Molecular recognition of a DUF370 protein by a minibinder

The target is a DUF370 domain-containing protein from Bacillaceae.

Target sequence: MYLHIGEDILVKTDEVIAILDKQILQSSFIMREFLDRKKEMTVNLAKGSIKSIVVTNKHIYYSPLASVTLKKRSQQKTILINGS

Starting binder sequence: QLQQMMQQMQMMIMMMKQAAKKLSGDAKEFAEPMVKQAEKLIKEAKSEKDPEKAEKKMSEFMEQMQRAMEMMAKQQ

Predicted complex (target, then binder):
């Protein structure tokens, strides 16, 4: 199961640890400092405005897509697969 | 209400710390800032004048913690 997070980039849904809203960068110094330390494993998919941050096992993605949009996509795919 | 949510978040903190002990790499390293942010939210809730505002912030972050713990469990 894959989640589209911008710039034709797909990530496996089960590798996604968290989907964070961009406001976390302003509201949480702790999270901002962590993300700054992980700059070398960060992939910036936003040419302009970052709207969300997708944390996975291997990479941290700065996405131009809103966190609400990505959460809906991941929940719809998860619901269909786990619809049992 | 607020006190119950603070207790629930404290339990989630303990669970995430235990889950992180069984992991390696980036998932383990991500658990630390999640725990620290949750601890900060509990501390802020104790001084917040509007308990509904504190509950909303904690609830929104608890969803992120719950999802992270589910993903961490799959990696074990």
């Amino acid at each position: 199961m894959y989640l589209h997070i911008g710039e034709d980039i797909l990530v496996k849904t089960d590798e996604v640890i968290a989907i964070l809203d961009k406001q976390i960068l302003q509201s949480s110094f702790i999270m901002r400092e962590f993300l700054d330390r992980k700059k070398e494993m960060t992939v910036n998919l936003a040419k302009g405005s970052i709207k969300s941050i997708v944390v996975t096992n291997k990479h941290i993605y700065y996405s131009p897509l809103a966190s609400v949009t990505l959460k809906k996509r991941s929940q719809q795919k998860t619901i269909l697969i786990n619809g049992s | 209400q607020l006190q119950q949510m603070m207790q629930q978040m404290q339990m989630m903190i303990m669970m995430m710390k235990q889950a992180a002990k069984k992991l390696s790499g980036d998932a383990k390293e991500f658990a630390e800032p999640m725990v620290k942010q949750a601890e900060k939210l509990i501390k802020e809730a104790k001084s917040e004048k509007d308990p509904e505002k504190a509950e909303k912030k904690m609830s929104e972050f608890m969803e992120q913690m719950q999802r992270a713990m589910e993903m961490m469990a799959k990696q074990q």

All structures and binding outcomes described here are computed predictions, not measurements.

The first variant carries E29R, F30L and P33V in the binder's second helix. E29 forms a salt bridge with target K38, F30 lies against target I17, A18, M31, F34 and V55, and P33 touches target M31 and F34. Predicted binding is essentially unchanged, and the starting design remains the parent sequence. R29 exchanges the salt bridge for contact with target F34, near the like-charged target R37. L30 keeps only target M31 and F34, while V33 adds target I30. Small gains and losses may cancel.

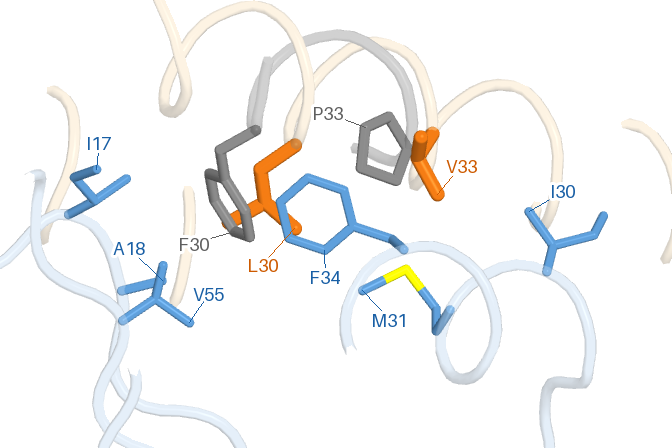
F30L and P33V beside target I17, I30, M31 and F34, with old side chains in gray, new ones in orange and target residues in blue. The close-ups each come from a single predicted structure, whose polar contacts are dashed; only those that persist from model to model count as bonds in the text.

Q64D, R67F and M71Q alter the third helix. Q64 grazes target L20, R67 has no stable partner, and M71 rests on target V16 and I17. The result is a large predicted gain, and this variant becomes the parent sequence. D64 forms a salt bridge with target K71 and a hydrogen bond to the backbone of target D21. F67 settles against target V16, A18, I19, K71 and S74, and Q71 hydrogen-bonds to the backbone of target T13 and V16. Charge pairing, nonpolar burial and backbone recognition could all contribute, but they arrive together and cannot be ranked here.

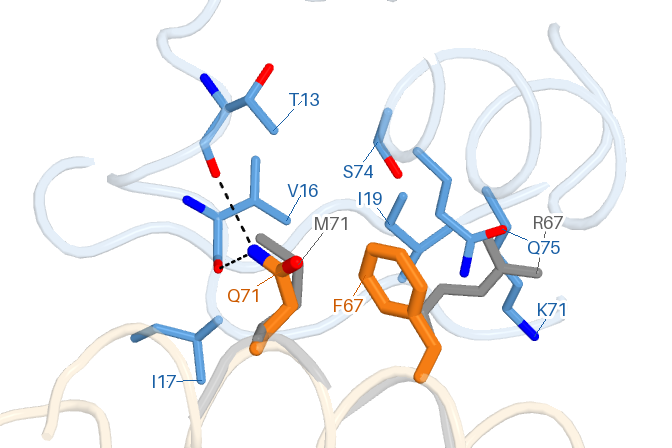
R67F and M71Q near target T13, V16, I17 and I19, with the old binder laid onto the new pose.

The next variant combines F67L, E70D and Q71L. F67 and Q71 hold the contacts just described, while E70 only brushes target Q75. It is predicted to bind much more weakly. The binder adopts a different pose, with L67 against target F34 and R37, L71 against target E33 and F34, and D70 unengaged. Removing both the ring and the hydrogen-bonding amide probably leaves too little to fix the helix in place.

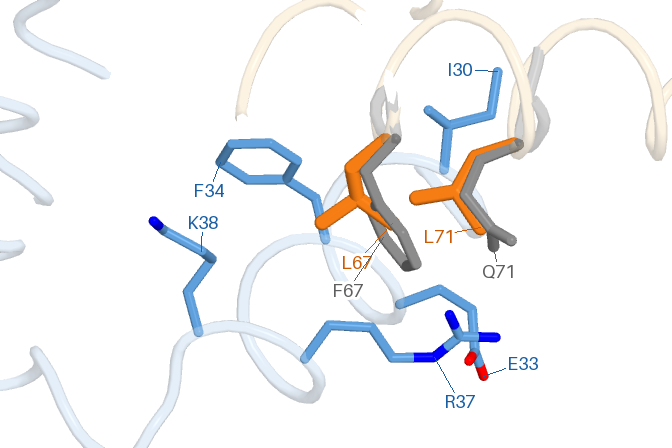
F67L and Q71L with target E33, F34 and R37, the old binder laid onto the new pose.

F67S, made alone, replaces the ring that lies across target V16, A18, I19, K71 and S74. The mutation is predicted to weaken binding. S67 touches only target K71, and binder Q71 loses its hydrogen bond to target T13. The ring seems both to cover nonpolar surface and to steady its neighbor one helical turn away.

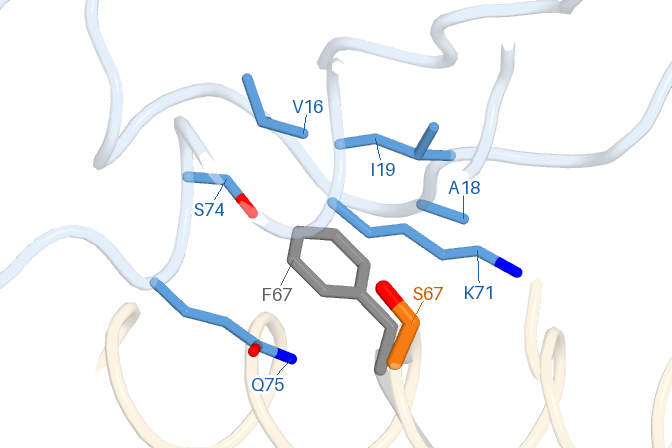
F67S with target V16, A18, I19, K71 and S74.

K36R, F67L and A68M follow. K36 leans on target I30, F67 occupies the patch around target A18 and I19, and A68 scarcely reaches target I17 and A18. This variant is a poorer predicted binder. R36 keeps its partner and M68 meets target I17, but L67 retains only target I19 and K71, and the bond from binder Q71 to target T13 again disappears. The resemblance to F67S suggests that leucine covers too little of the patch, although the other mutations may contribute.

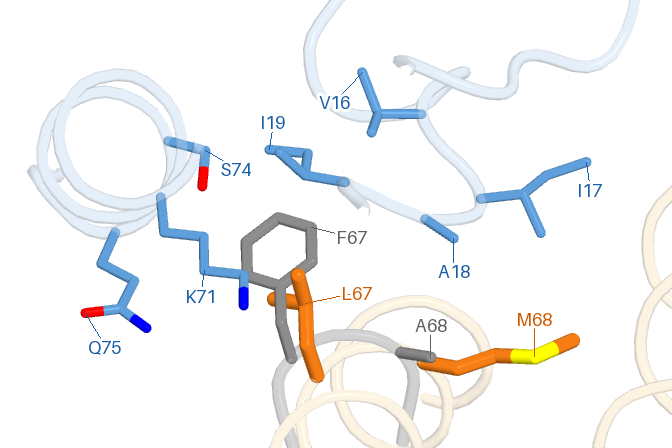
F67L and A68M near target V16, I17, A18, I19 and K71.

Another variant introduces F30Y, F67Y and Q71F. In the parent sequence, F30 contacts target I17, A18, L20, M31, F34 and V55, F67 covers its patch, and Q71 bonds to the target backbone. A large predicted loss follows. Y67 preserves the ring's contacts and adds a hydrogen bond to target S74, but Y30 loses target A18, L20 and M31. F71 lies along target D14 to I17 without the backbone bonds. A hydroxyl in a nonpolar site and the missing amide are both plausible causes.

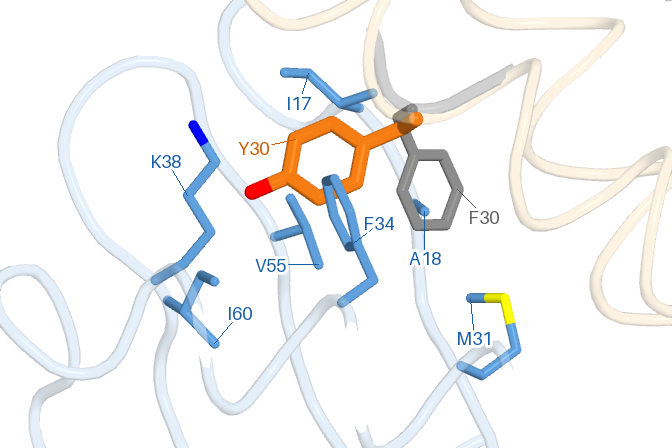
F30Y among target I17, A18, M31, F34 and V55.

P33F replaces a proline in the second helix that touches target M31 and F34. It is predicted to stabilize the complex and is carried into the parent sequence. F33 spreads over target I30, E33, F34 and R37, and new salt bridges join binder D26 to target K38 and binder E29 to target R37. The benefit may come from this wider contact or from removing proline, which lacks the backbone NH that a regular helix uses. The earlier variant containing P33V showed no gain, though it also altered two neighbors.

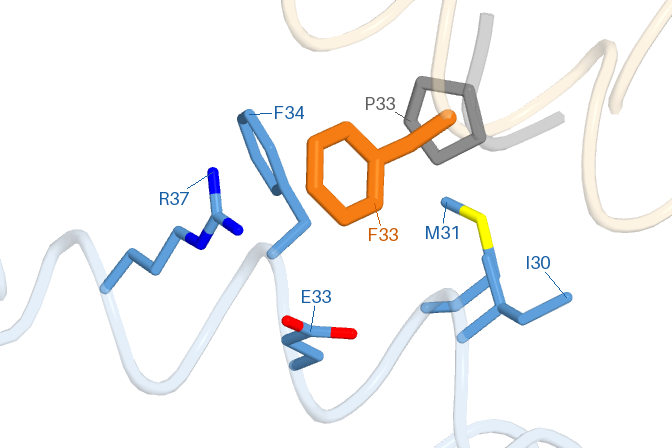
P33F beside target I30, M31, E33, F34 and R37.

F30M, F33I and K74D are then combined. F30 fills the nonpolar site between target I17 and F34, F33 spans target I30 to R37, and K74 makes only glancing contact with target D14. Predicted binding stays about level, so the parent sequence is kept. M30 retains all the ring's partners except target L20, I33 touches target I30, M31 and F34, and D74 has no lasting contact. Neither position 30 nor 33 appears to require an aromatic ring.

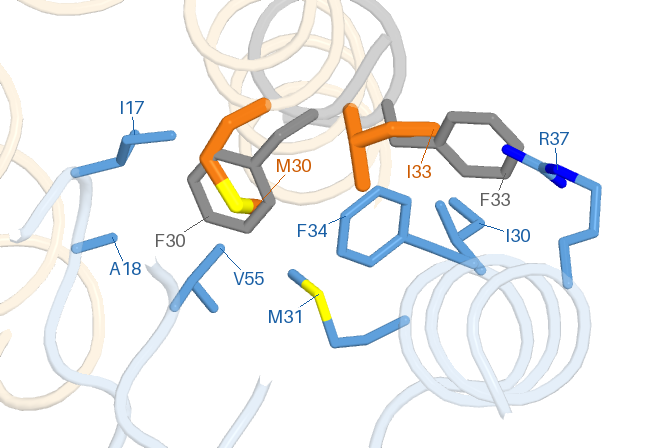
F30M and F33I with target I17, A18, I30, M31, F34 and V55.

The following variant has F30V, K36R and Q75H. F30 sits in its nonpolar site, K36 touches target I30, and Q75 hydrogen-bonds to the backbone of target D14. Together the mutations are predicted to destabilize the complex. R36 and H75 preserve the old interactions, and H75 adds target I17. V30, however, reaches only target I17, which makes the shortened side chain the likeliest cause.

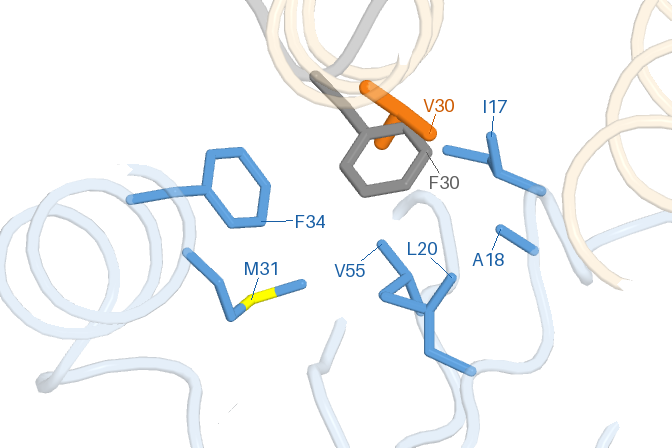
F30V with target I17, A18, L20, M31, F34 and V55.

D64L, Q71W and Q75L exchange three polar side chains for hydrophobic ones. D64 pairs with target K71, while Q71 and Q75 bond to the backbone of target T13, V16 and D14. The variant is a far poorer predicted binder. It cannot be placed on the target with confidence, so its contacts are unknown. Polar interactions depend on geometry and probably help specify the binder's position, a role that added hydrophobic bulk may not fill.

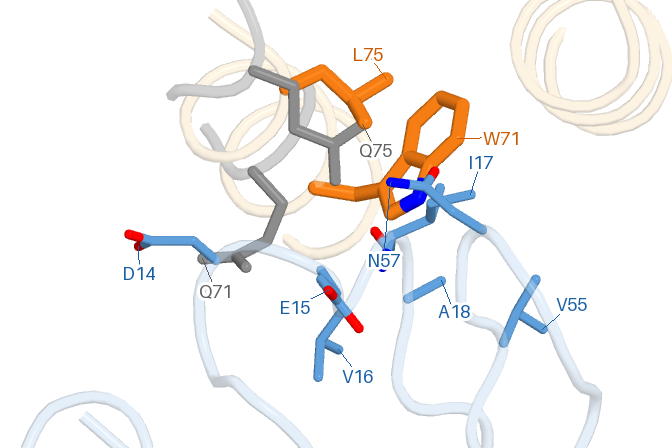
Q71W and Q75L near target D14, E15, V16 and I17, with the variant laid onto the earlier design's pose.

F30L, Q37N and F61D come next. F30 occupies the site lined by target I17, F34 and V55, Q37 hydrogen-bonds to target S28, and F61 touches target I24 and M31. There is no appreciable predicted change, and the parent sequence stands. L30 still reaches those three lining residues, N37 keeps the hydrogen bond, and D61 loses contact. Leucine seems adequate at position 30, and the ring at 61 appears dispensable in this combination.

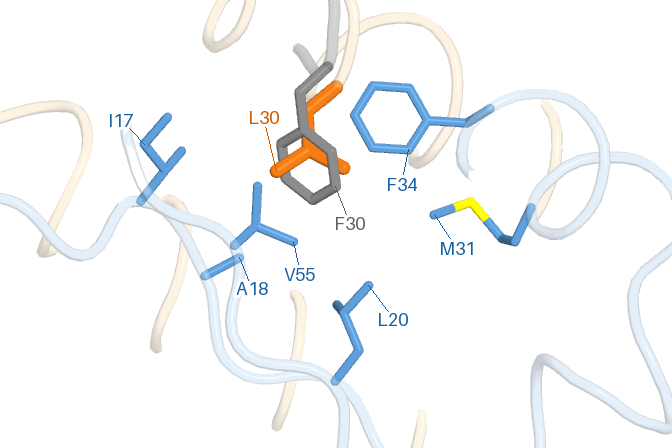
F30L among target I17, A18, L20, M31, F34 and V55.

A further variant carries E29A, F61Y and D64N. E29 touches target F34 and forms salt bridges with target R37 and K38, F61 meets target I24 and M31, and D64 pairs with target K71. It is predicted to bind more weakly. A29 barely reaches target F34, Y61 keeps only target I24, and N64 offers target K71 a neutral hydrogen bond. Since position 61 tolerated aspartate, the lost charge pairs are the likelier explanation. The earlier tolerance of E29R points tentatively toward position 64.

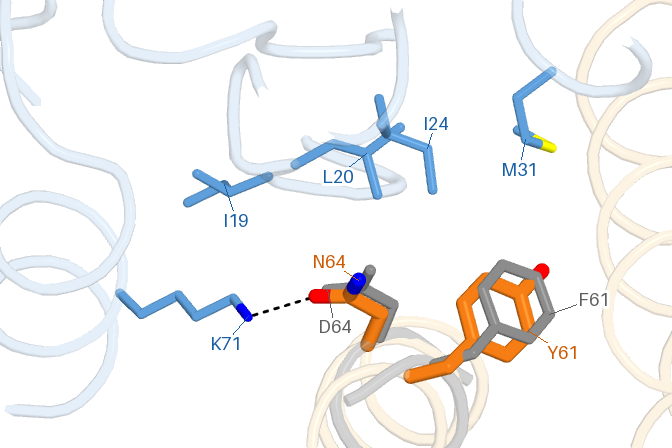
D64N and F61Y near target L20, I24, M31 and K71.

F67H changes only the ring that now rests on target A18, I19 and K71. The outcome is a predicted loss. H67 makes just marginal contact with target A18 and I19. Histidine is flat and aromatic but smaller and more polar than phenylalanine, so this patch probably rewards a broad nonpolar face more than aromaticity itself.

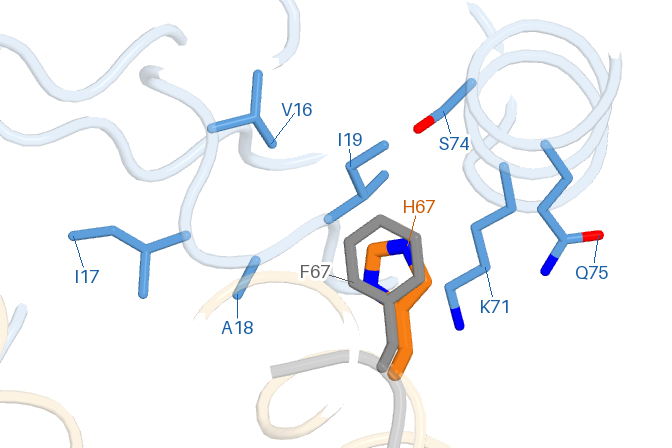
F67H beside target A18, I19 and K71.

F33W, K40V and Q71V are made together. F33 contacts target I30, E33, F34 and R37, K40 touches target I30, and Q71 bonds to the backbone of target T13 and V16. They are predicted to weaken binding greatly. W33 shifts toward target L20, I24 and M31, V40 loses contact, and binder E29 gives up its salt bridge to target R37. V71 touches target V16 and I17, but its side chain cannot hydrogen-bond. Every nonpolar replacement of Q71 has accompanied a large predicted loss, which implicates the amide, although tryptophan's bulk may also matter.

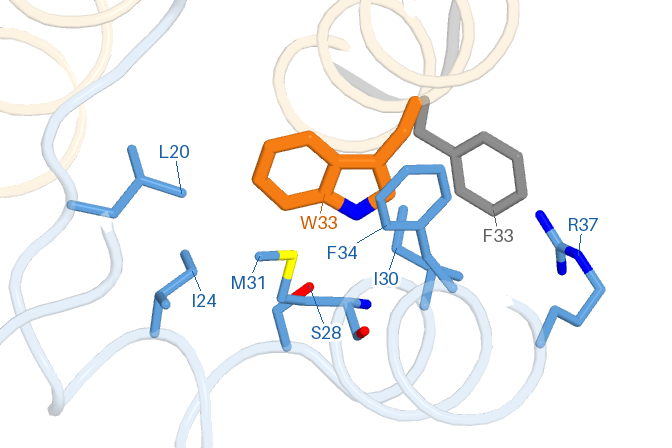
F33W with target L20, I24, I30, M31, F34 and R37.

F30V is now made alone, replacing the ring that contacts target I17, A18, L20, M31, F34 and V55. This variant is a poorer predicted binder. V30 again touches only target I17, and binder F33 shifts toward target L20 and M31, leaving target E33 and R37. The mutation is thus enough to explain the earlier predicted loss in combination. Valine is probably too short for a site that leucine and methionine can still span.

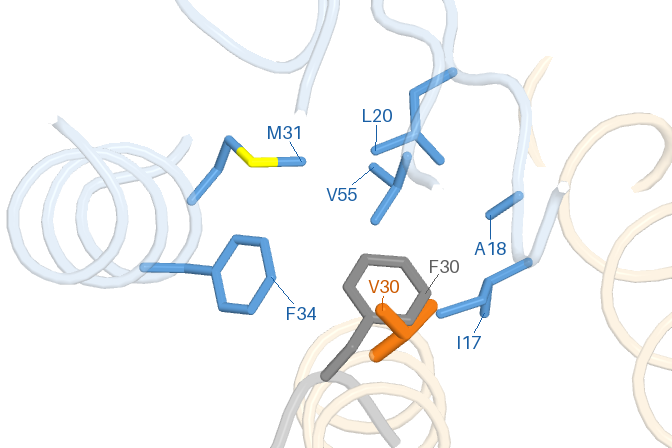
F30V on its own, with target I17, A18, L20, M31, F34 and V55.

The next mutations are D26L, F33A and Q75H. D26 forms a salt bridge with target K38 and touches target M41, F33 spans target I30 to R37, and Q75 bonds to the backbone of target D14. The variant is predicted to bind more tightly and becomes the parent sequence. L26 nestles among target F34, K38, M41, N57, K58, H59 and I60. A33 touches only target F34, and H75 keeps the backbone bond while adding target E15 and I17. Leucine's fit in a partly nonpolar pocket is a likely source of the gain, though it is not isolated. The success of alanine also suggests that P33F helped partly by removing proline.

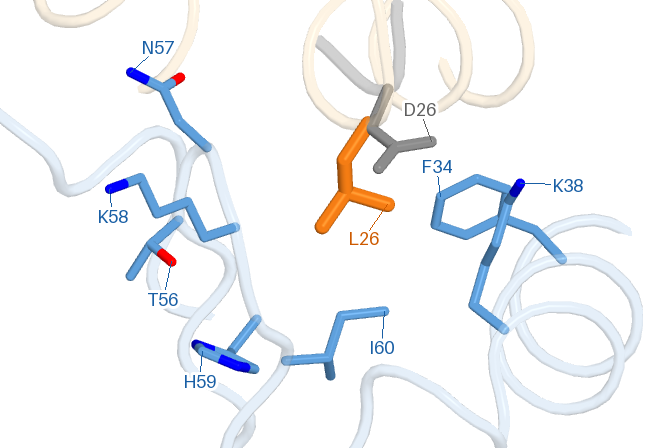
D26L among target F34, K38, N57, K58, H59 and I60.

L26Y puts an aromatic side chain where leucine lies among target F34, K38, M41 and N57 to I60. It is predicted to destabilize the complex markedly. Y26 gains target V55 and a hydrogen bond to the backbone of target T56, but loses target K58 and H59, and binder A27 parts from target I17. The contacts alone do not explain so large a loss. The longer, rigid side chain may fit the pocket only by displacing the helix.

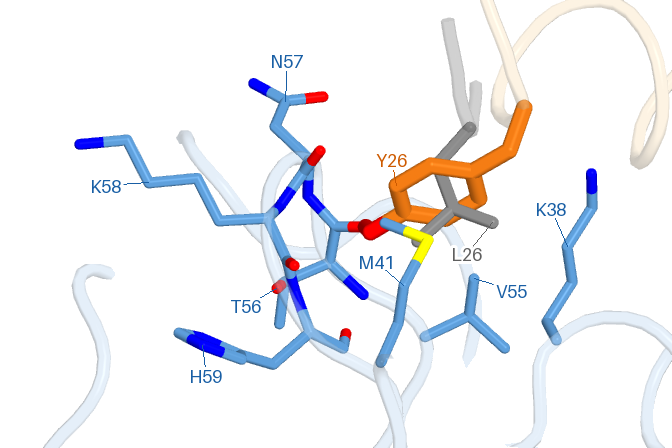
L26Y near target K38, M41, V55, T56 and N57.

The best design carries D26L, P33A, Q64D, R67F, M71Q and Q75H relative to the start. It is a far better predicted binder, with a confidently modelled interface.

Final binder sequence: QLQQMMQQMQMMIMMMKQAAKKLSGLAKEFAEAMVKQAEKLIKEAKSEKDPEKAEKKMSEFMEDMQFAMEQMAKHQ

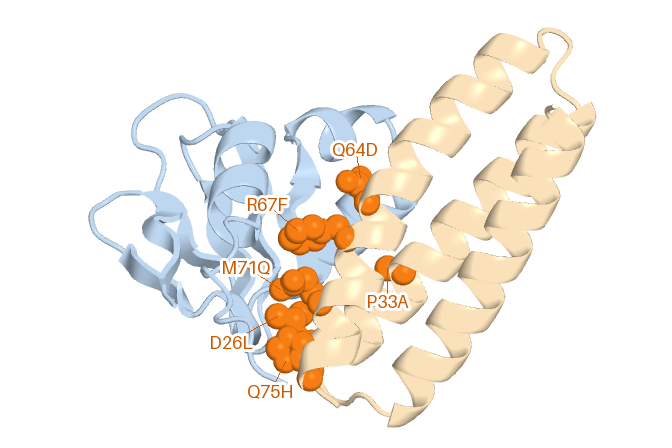
The final complex, with the target in pale blue, the binder in pale orange and side chains that differ from the start as orange spheres.

The predictions favor three well-fitted nonpolar side chains on the binder. Position 26 suits leucine, in the pocket by target F34, M41 and I60. Position 30 needs enough reach for the site between target I17, M31, F34 and V55, which phenylalanine provides and methionine or leucine can approximate. Position 67 prefers phenylalanine over target A18 and I19. Position 33 is more permissive and accommodates alanine.

Around these, the predictions favor specific polar partners, although the evidence comes from combined mutations: glutamine at 71 for the backbone of target T13 and V16, histidine or glutamine at 75 for the backbone of target D14, and aspartate at 64 for target K71. They argue against tyrosine at 26, valine at 30, smaller or more polar residues at 67, and trading the third helix's hydrogen bonds for hydrophobic bulk.